Redesigning a nanobody against a TrmB domain

The target is the transcription regulator TrmB N-terminal domain-containing protein from Halobacteria.

Target sequence: MNDVNRDKKGQFESEHGATVETVFEAMEPMEPYTTGEIADMVDAPRRTVYNYLEELAGQGRVRKKKPEPRRAIWIRTI

Starting nanobody, numbered sequentially along the chain: QVQLQESGGGLVQAGGSLRLSCAVSGSDAPILAMGWYRQAPGKQREFVASINDGGNTEYRDSVKGRFTISRDNAKNTVYLQMNSLKPEDTAVYYCNALLQDPDDPSLVDLYWGQGTQVTVSS

The two are predicted to dock like this:
């Protein structure tokens, strides 16, 4: 049987209830966040949030700032 | 050395209008998005509006219908038209801009202006 945690839109939903859209809505536009900050805001594992942020970046909804060592910084544009 | 310079602030009566401008200089990199934040004394900085390079916009709920963000790409300038101003709009207004990183076009750099004061009297 396949992953039963997907919501109606086919998005993966963690055991903590976070989705790609939950991560997006937690961010203020034009404000930088680390993956860890967002993970704390949505109460979800860092790896899960990182994967959602990569998905948002692939959709052009979030941009990755030039990285500092050992951490990614993400900025929602609109 | 990228610089953002806001202008157009001032003192205005409640119900009045102001138009803020913010010009980006010091880089040839494409400007992927621009925005406005504001900060009143003793408060946290808060989002006001943003616009991307496709012309799509987002606004803070309390300013929707009163404020309009726009950009002039030829001048590397963003504007904030503020109508129906209220005393609670009193703040220092900051622009920011996301520029494409010159070394990696998949990355961005974020820059902030110095701010311009808007004071709305009752």
């Amino acid at each position: 049987m396949n992953d039963v945690n997907r919501d109606k839109k086919g998005q993966f939903e963690s055991e903590h209830g976070a989705t790609v859209e939950t991560v997006f809505e937690a961010m203020e536009p034009m404000e930088p966040y680390t993956t860890g900050e967002i993970a704390d805001m949505v109460d979800a594992p860092r790896r899960t949030v990182y994967n959602y942020l990569e998905e948002l970046a692939g959709q052009g909804r979030v941009r990755k700032k030039k990285p500092e060592p050992r951490r990614a910084i993400w900025i929602r544009t609109i | 050395q990228v610089q953002l310079q806001e202008s157009g602030g001032g003192l205005v009566q409640a119900g009045g209008s102001l138009r803020l401008s913010c010009a980006v200089s010091g880089s040839d990199a494409p400007i992927l998005a621009m925005g406005w934040y504001r900060q009143a004394p003793g408060k946290q900085r808060e989002f006001v509006a943003s616009i991307n390079d496709g012309g799509n916009t987002e606004y803070r709920d309390s300013v929707k219908g009163r404020f309009t963000i726009s950009r002039d790409n030829a001048k590397n300038t963003v504007y904030l038209q503020m109508n129906s101003l209220k005393p609670e709009d009193t703040a220092v207004y900051y622009c920011n801009a996301l520029l494409q990183d010159p070394d990696d076009p998949s990355l961005v750099d974020l820059y902030w202006g110095q701010g311009t004061q808007v004071t709305v009297s009752s």

All structures and outcomes here are computed, and none rests on a binding measurement.

1. Q: What happens with N to M at position 52 and L to E at position 98? A: A large predicted loss against the reference, which is the starting nanobody. Its N52 rests on target I78, and its L98 on target M30 and I75. The mutant cannot be placed reliably. A charge among those greasy side chains may be costly, though either mutation could be responsible.

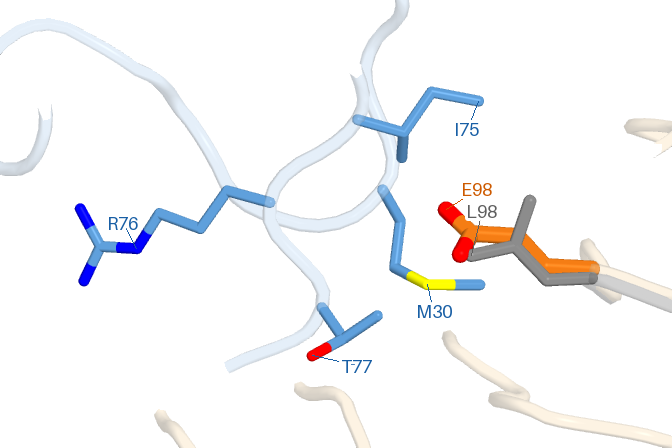
L to E at 98, overlaid on the earlier pose near target M30, I75, R76 and T77, with the old side chain gray, the new orange and target residues blue. Only one of the repeated predictions is pictured each time, with dashes for its possible hydrogen bonds; a bond that most other predictions lack is treated as absent in the text.

2. Q: How do N to Y at position 56 and L to V at position 110 fare? A: The design scores below the reference. N56 originally touches target I78, while L110 meets target P32 and I75. Shorter valine might not reach them, but the new binding geometry is uncertain.

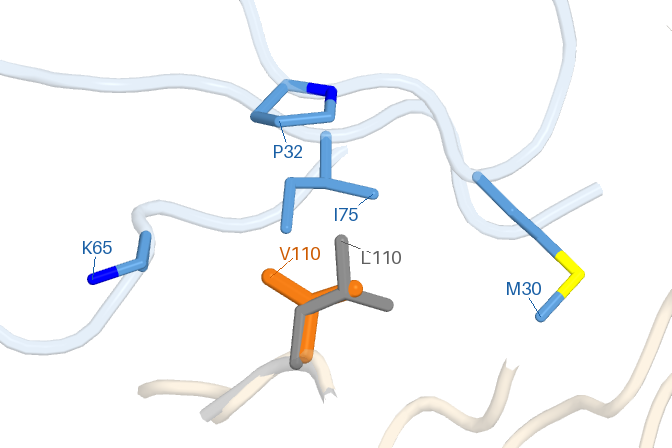
L to V at 110, near target M30, P32, K65 and I75.

3. Q: What about V to I at position 108? A: This is expected to reduce affinity. V108 lies against target R63 and K65 and makes backbone hydrogen bonds to K64 and K66. Isoleucine adds just one carbon, and without a dependable pose the contacts offer no explanation.

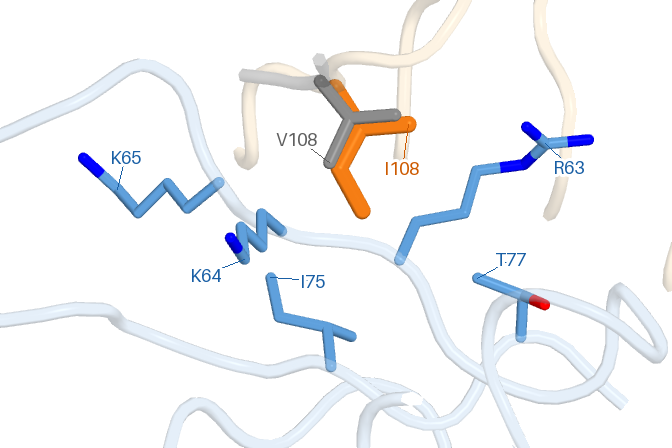
V to I at 108, near target R63, K64, K65 and I75.

4. Q: What follows from E to Y at position 58 and L to H at position 98? A: The design is predicted to bind much worse. E58 ordinarily contacts target P29 and I78, and L98 covers target M30 and I75. Both positions receive rings, and no trustworthy complex emerges to show which matters.

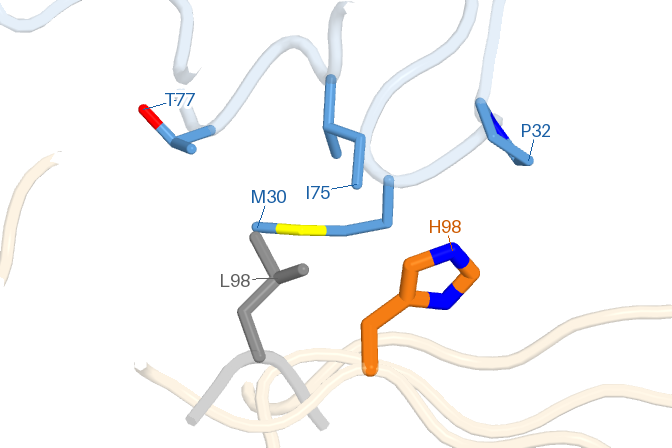
L to H at 98, near target M30, P32, I75 and T77.

5. Q: And I to P at position 51 with N to V at position 56? A: The pair scores far below the reference, with an unresolved pose. Beforehand, I51 only grazes target I78, while N56 leans on it. Proline lacks a backbone NH and could distort the start of CDR2, although its effect is not isolated.

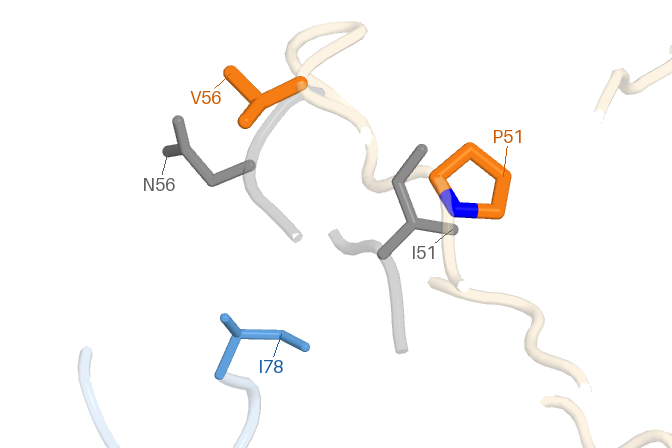
I to P at 51 and N to V at 56, near target I78.

6. Q: What does L to H at position 98 do alone? A: It brings a large predicted loss, so design 4 needs no second mutation to account for its result. The pose is again unreliable. A polar, rigid ring probably suits target M30 and I75 less well than leucine does.

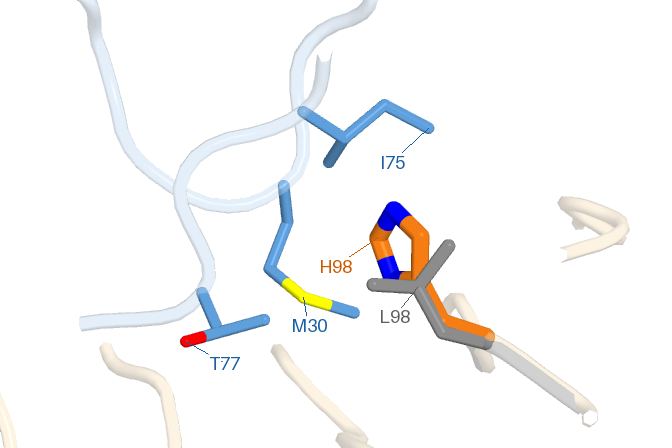
L to H at 98, overlaid on the earlier pose near target M30, I75 and T77.

7. Q: How about N to V at position 52 and V to D at position 108? A: This design is far inferior by the score and has no credible placement. N52 normally meets target I78, and V108 target R63 and K65. Aspartate might seem suited to those basic residues, but it favors strand geometry less than valine and could disturb the backbone pairing.

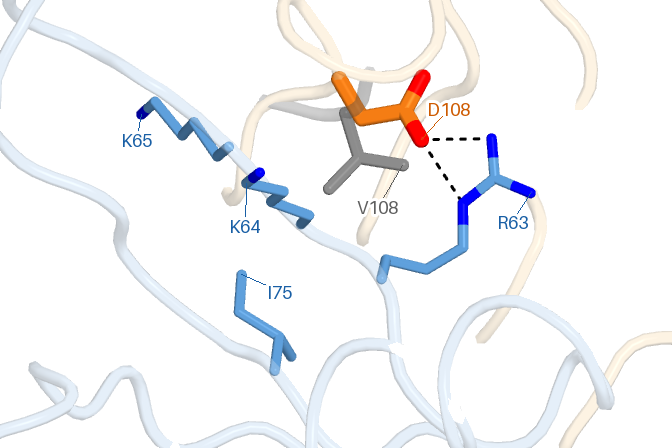
V to D at 108, near target R63, K64, K65 and I75.

8. Q: What comes of S to F at position 50 and N to S at position 52? A: They are expected to reduce affinity sharply. In the reference, S50 hydrogen-bonds to the backbone of target T77, and N52 touches target I78. Phenylalanine has no hydroxyl and needs much more room, a plausible cause that the uncertain pose cannot confirm.

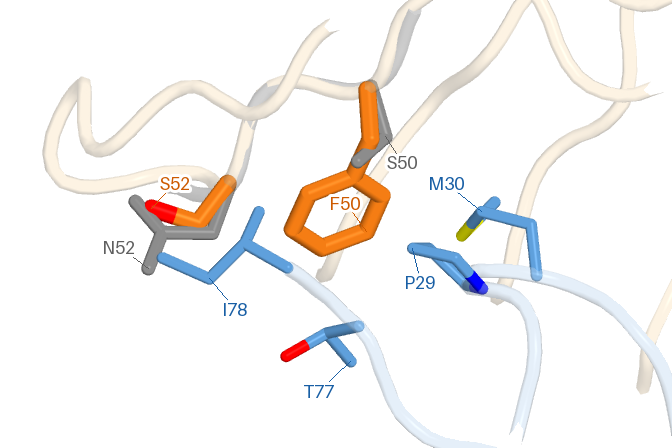
S to F at 50 and N to S at 52, overlaid on the earlier pose near target P29, M30, T77 and I78.

9. Q: What about S to D at position 50 and L to K at position 107? A: Another large predicted loss, without a reliable pose. Aspartate may not reproduce serine's bond to the target T77 backbone. L107 lies along target K64 and K66, so a lysine there could also be repelled.

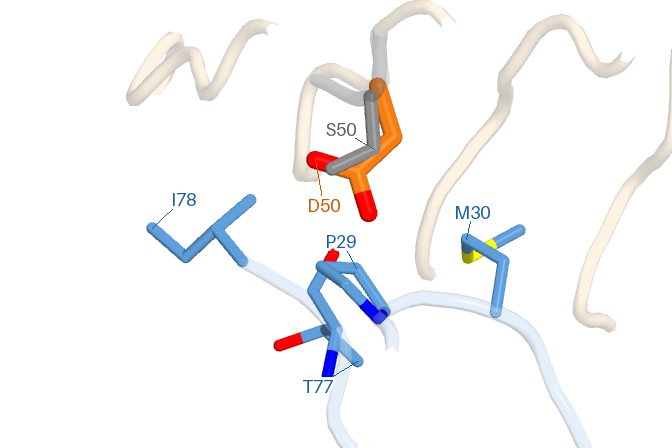
S to D at 50, overlaid on the earlier pose near target P29, M30, T77 and I78.

10. Q: How do L to F at position 107 and L to Y at position 110 compare? A: They score below the reference. F107 keeps target K64 and K66 and adds K65 and P67, while Y110 adds target K65 to P32 and I75. Binder N52 loses target I78, but the otherwise broader contacts do not explain the decline.

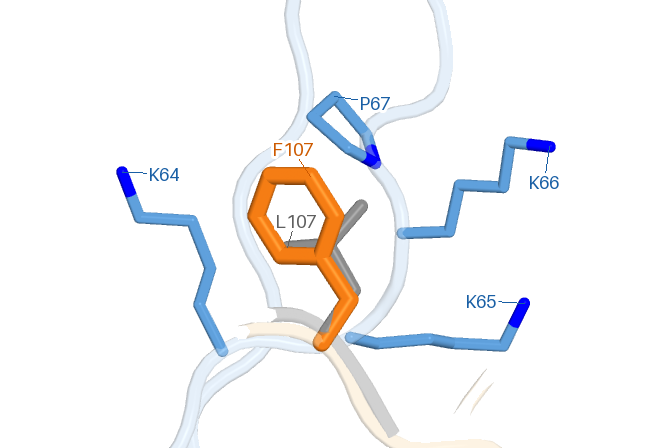
L to F at 107, near target K64, K65, K66 and P67.

11. Q: What happens with N to D at position 52 and V to I at position 108? A: A predicted gain, making this the new reference. D52 still touches target I78. I108 meets target R63, K64 and K65 without valine's backbone bonds. Binder L98 trades target M30 for R63, L110 trades I75 for M30, and L107 leaves K64. Since I108 alone scores lower, D52 appears to help in this pairing, perhaps because its charge suits a basic target surface.

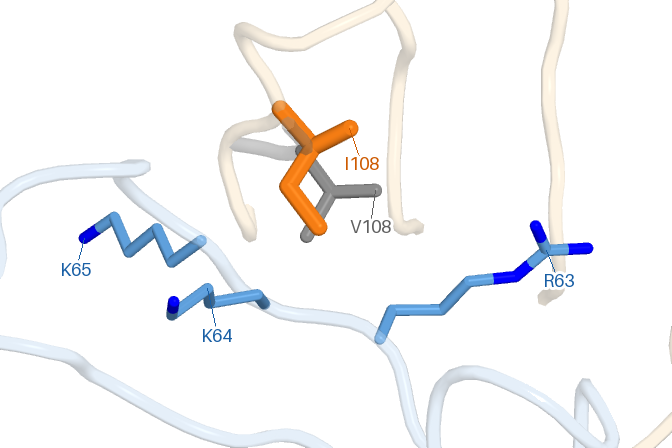
V to I at 108, with the old binder overlaid on the new pose, near target R63, K64 and K65.

12. Q: And L to P at position 107 with L to F at position 110? A: The design is superior by the score and becomes the reference. Position 107 barely reaches the target either way. F110 keeps target M30 and P32 and regains I75. Binder I108 moves from target R63 and K64 toward I73, and binder L32 gains target R63. The ring may fill the hydrophobic patch better, or proline may stiffen CDR3.

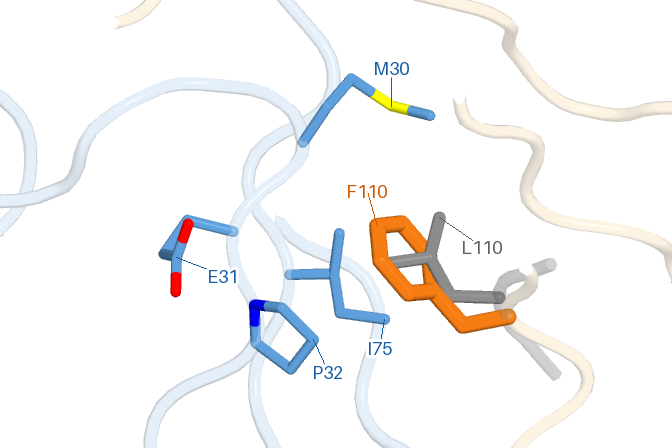
L to F at 110, near target M30, E31, P32 and I75.

13. Q: What do L to I at position 98 and F to Y at position 110 do? A: The design is predicted to bind much worse. Position 98 keeps target I75 but swaps R63 for M30. Y110 retains phenylalanine's contacts and adds a hydrogen bond to the target M30 backbone, which evidently does not secure a gain for the pair.

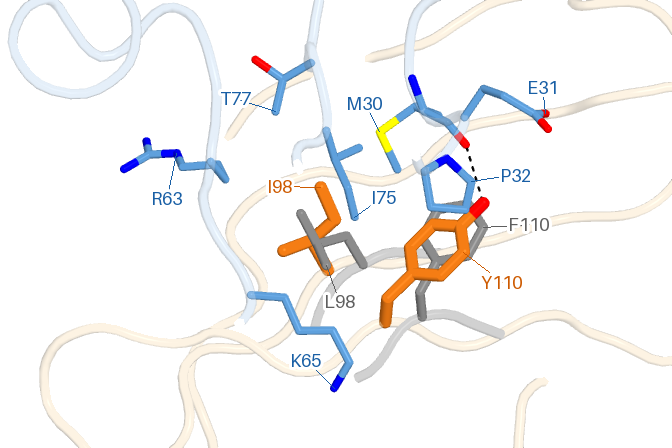
L to I at 98 and F to Y at 110, near target M30, P32, R63 and I75.

14. Q: How about N to S at position 56 and N to M at position 96? A: The result scores far below the reference. S56 hardly reaches target I78, and M96 touches target M30 without asparagine's bond to its backbone. Binder L98 and I108 lose target R63 and I73, respectively. These losses probably outweigh a new salt bridge from binder D109 to target K65.

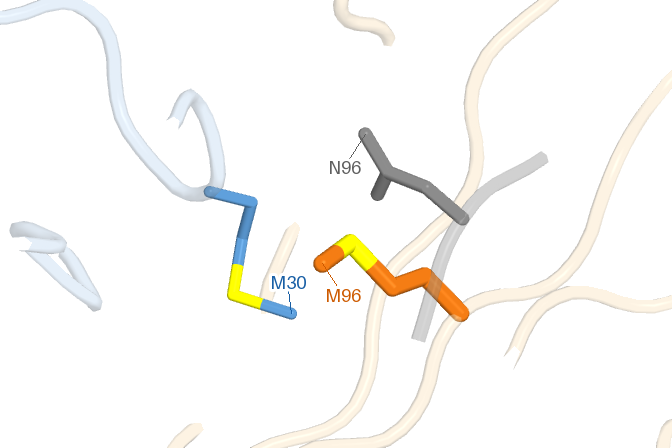
N to M at 96, near target M30.

15. Q: What follows from I to V at position 108 and F to W at position 110? A: A large predicted loss. V108 gives up target P32, P67 and I73 for a backbone hydrogen bond to K65. W110 leaves target M30 and gains K65 and I73, while binder S50 reaches M30 and D109 pairs with K65. Tryptophan's bulk or valine's shorter reach may spoil the fit.

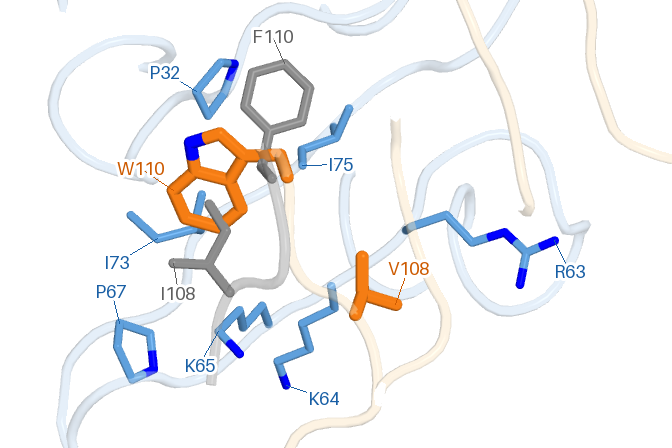
I to V at 108 and F to W at 110, near target P32, K65, P67, I73 and I75.

16. Q: What about L to D at position 32 and N to D at position 96? A: They are expected to reduce affinity greatly, and the pose is uncertain. Binder L32 normally rests against target R63, and N96 hydrogen-bonds to the target M30 backbone. If that bond relies on asparagine as a donor, aspartate cannot supply it.

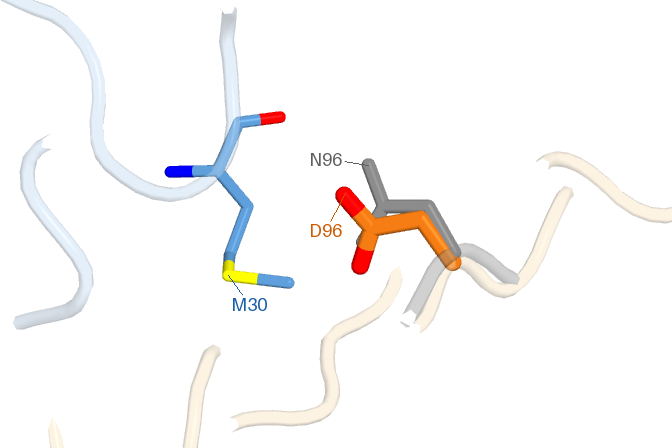
N to D at 96, overlaid on the earlier pose near target M30.

17. Q: What does I to L at position 108 do? A: It is expected to enhance affinity and is carried forward as the reference. Leucine touches the same target P32, P67 and I73, and binder D53 gains a salt bridge to target R63. Branching farther from the backbone may let the binder settle more comfortably.

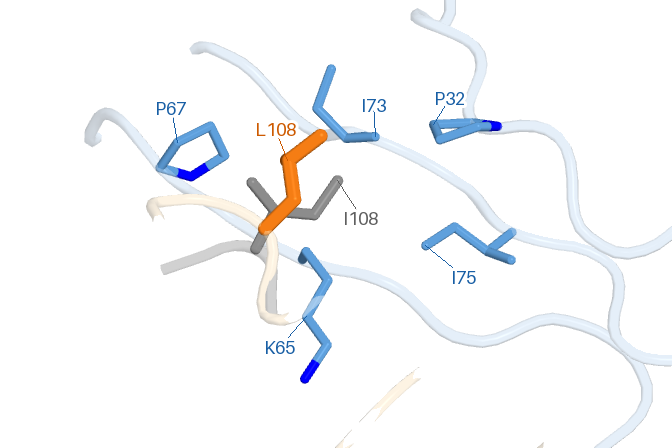
I to L at 108, near target P32, K65, P67, I73 and I75.

18. Q: And L to Y at position 32? A: The score is essentially unchanged, so the reference stays. Tyrosine keeps target R63 and adds T77, but the bridge from binder D53 to R63 disappears. The two effects may cancel.

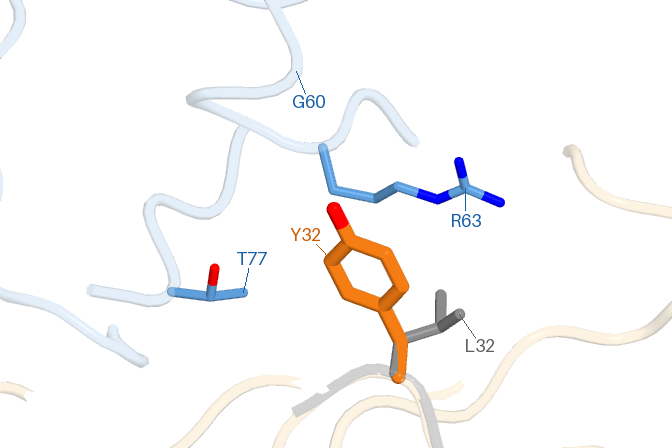
L to Y at 32, near target G60, R63 and T77.

19. Q: What happens with L to I at position 98 alone? A: The design is far inferior by the score. Position 98 keeps target I75 and again exchanges R63 for M30. Binder D53 loses its salt bridge, and L108 loses target I73. Shape apparently matters here as well as hydrophobicity, and this mutation could also account for design 13.

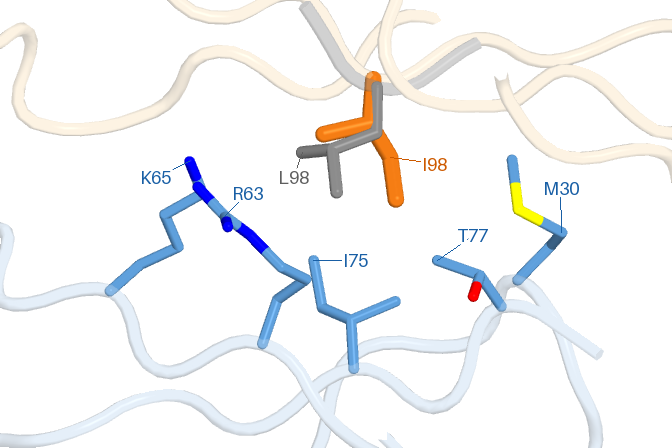
L to I at 98, near target M30, R63, K65, I75 and T77.

Design 17 is the best overall and is predicted to bind much better than the start, with a confidently modelled interface. Its new residues are D52, P107, L108 and F110.

Final sequence: QVQLQESGGGLVQAGGSLRLSCAVSGSDAPILAMGWYRQAPGKQREFVASIDDGGNTEYRDSVKGRFTISRDNAKNTVYLQMNSLKPEDTAVYYCNALLQDPDDPSPLDFYWGQGTQVTVSS

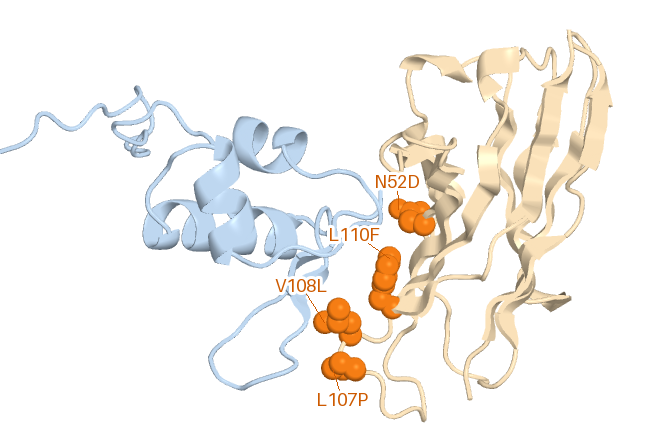
The final complex, with the target pale blue, the binder pale orange and side chains that differ from the start as orange spheres.

What does this target want? The predictions favor well-shaped hydrophobic side chains in CDR3: leucine at 98 against target R63 and I75, leucine at 108 against target P32, P67 and I73, and phenylalanine at 110 against target M30, P32 and I75. The support for F110, P107 and D52 comes only from paired mutations.

Around this core, the favored design keeps binder Y37, S50 and N96 hydrogen-bonded to the target backbone at P29, T77 and M30, respectively. Binder A33 and F47 cover target M30 and P29, while D52, N56 and E58 surround target I78. Binder R45, D53 and D109 form salt bridges with target E31, R63 and K65, respectively. Binder position 32 accepts leucine or tyrosine.

The predictions most clearly disfavor histidine or isoleucine at 98. With less certainty, since the mutations come in pairs, they also argue against replacing S50 or N96, aspartate at 108, and valine, tyrosine or tryptophan at 110.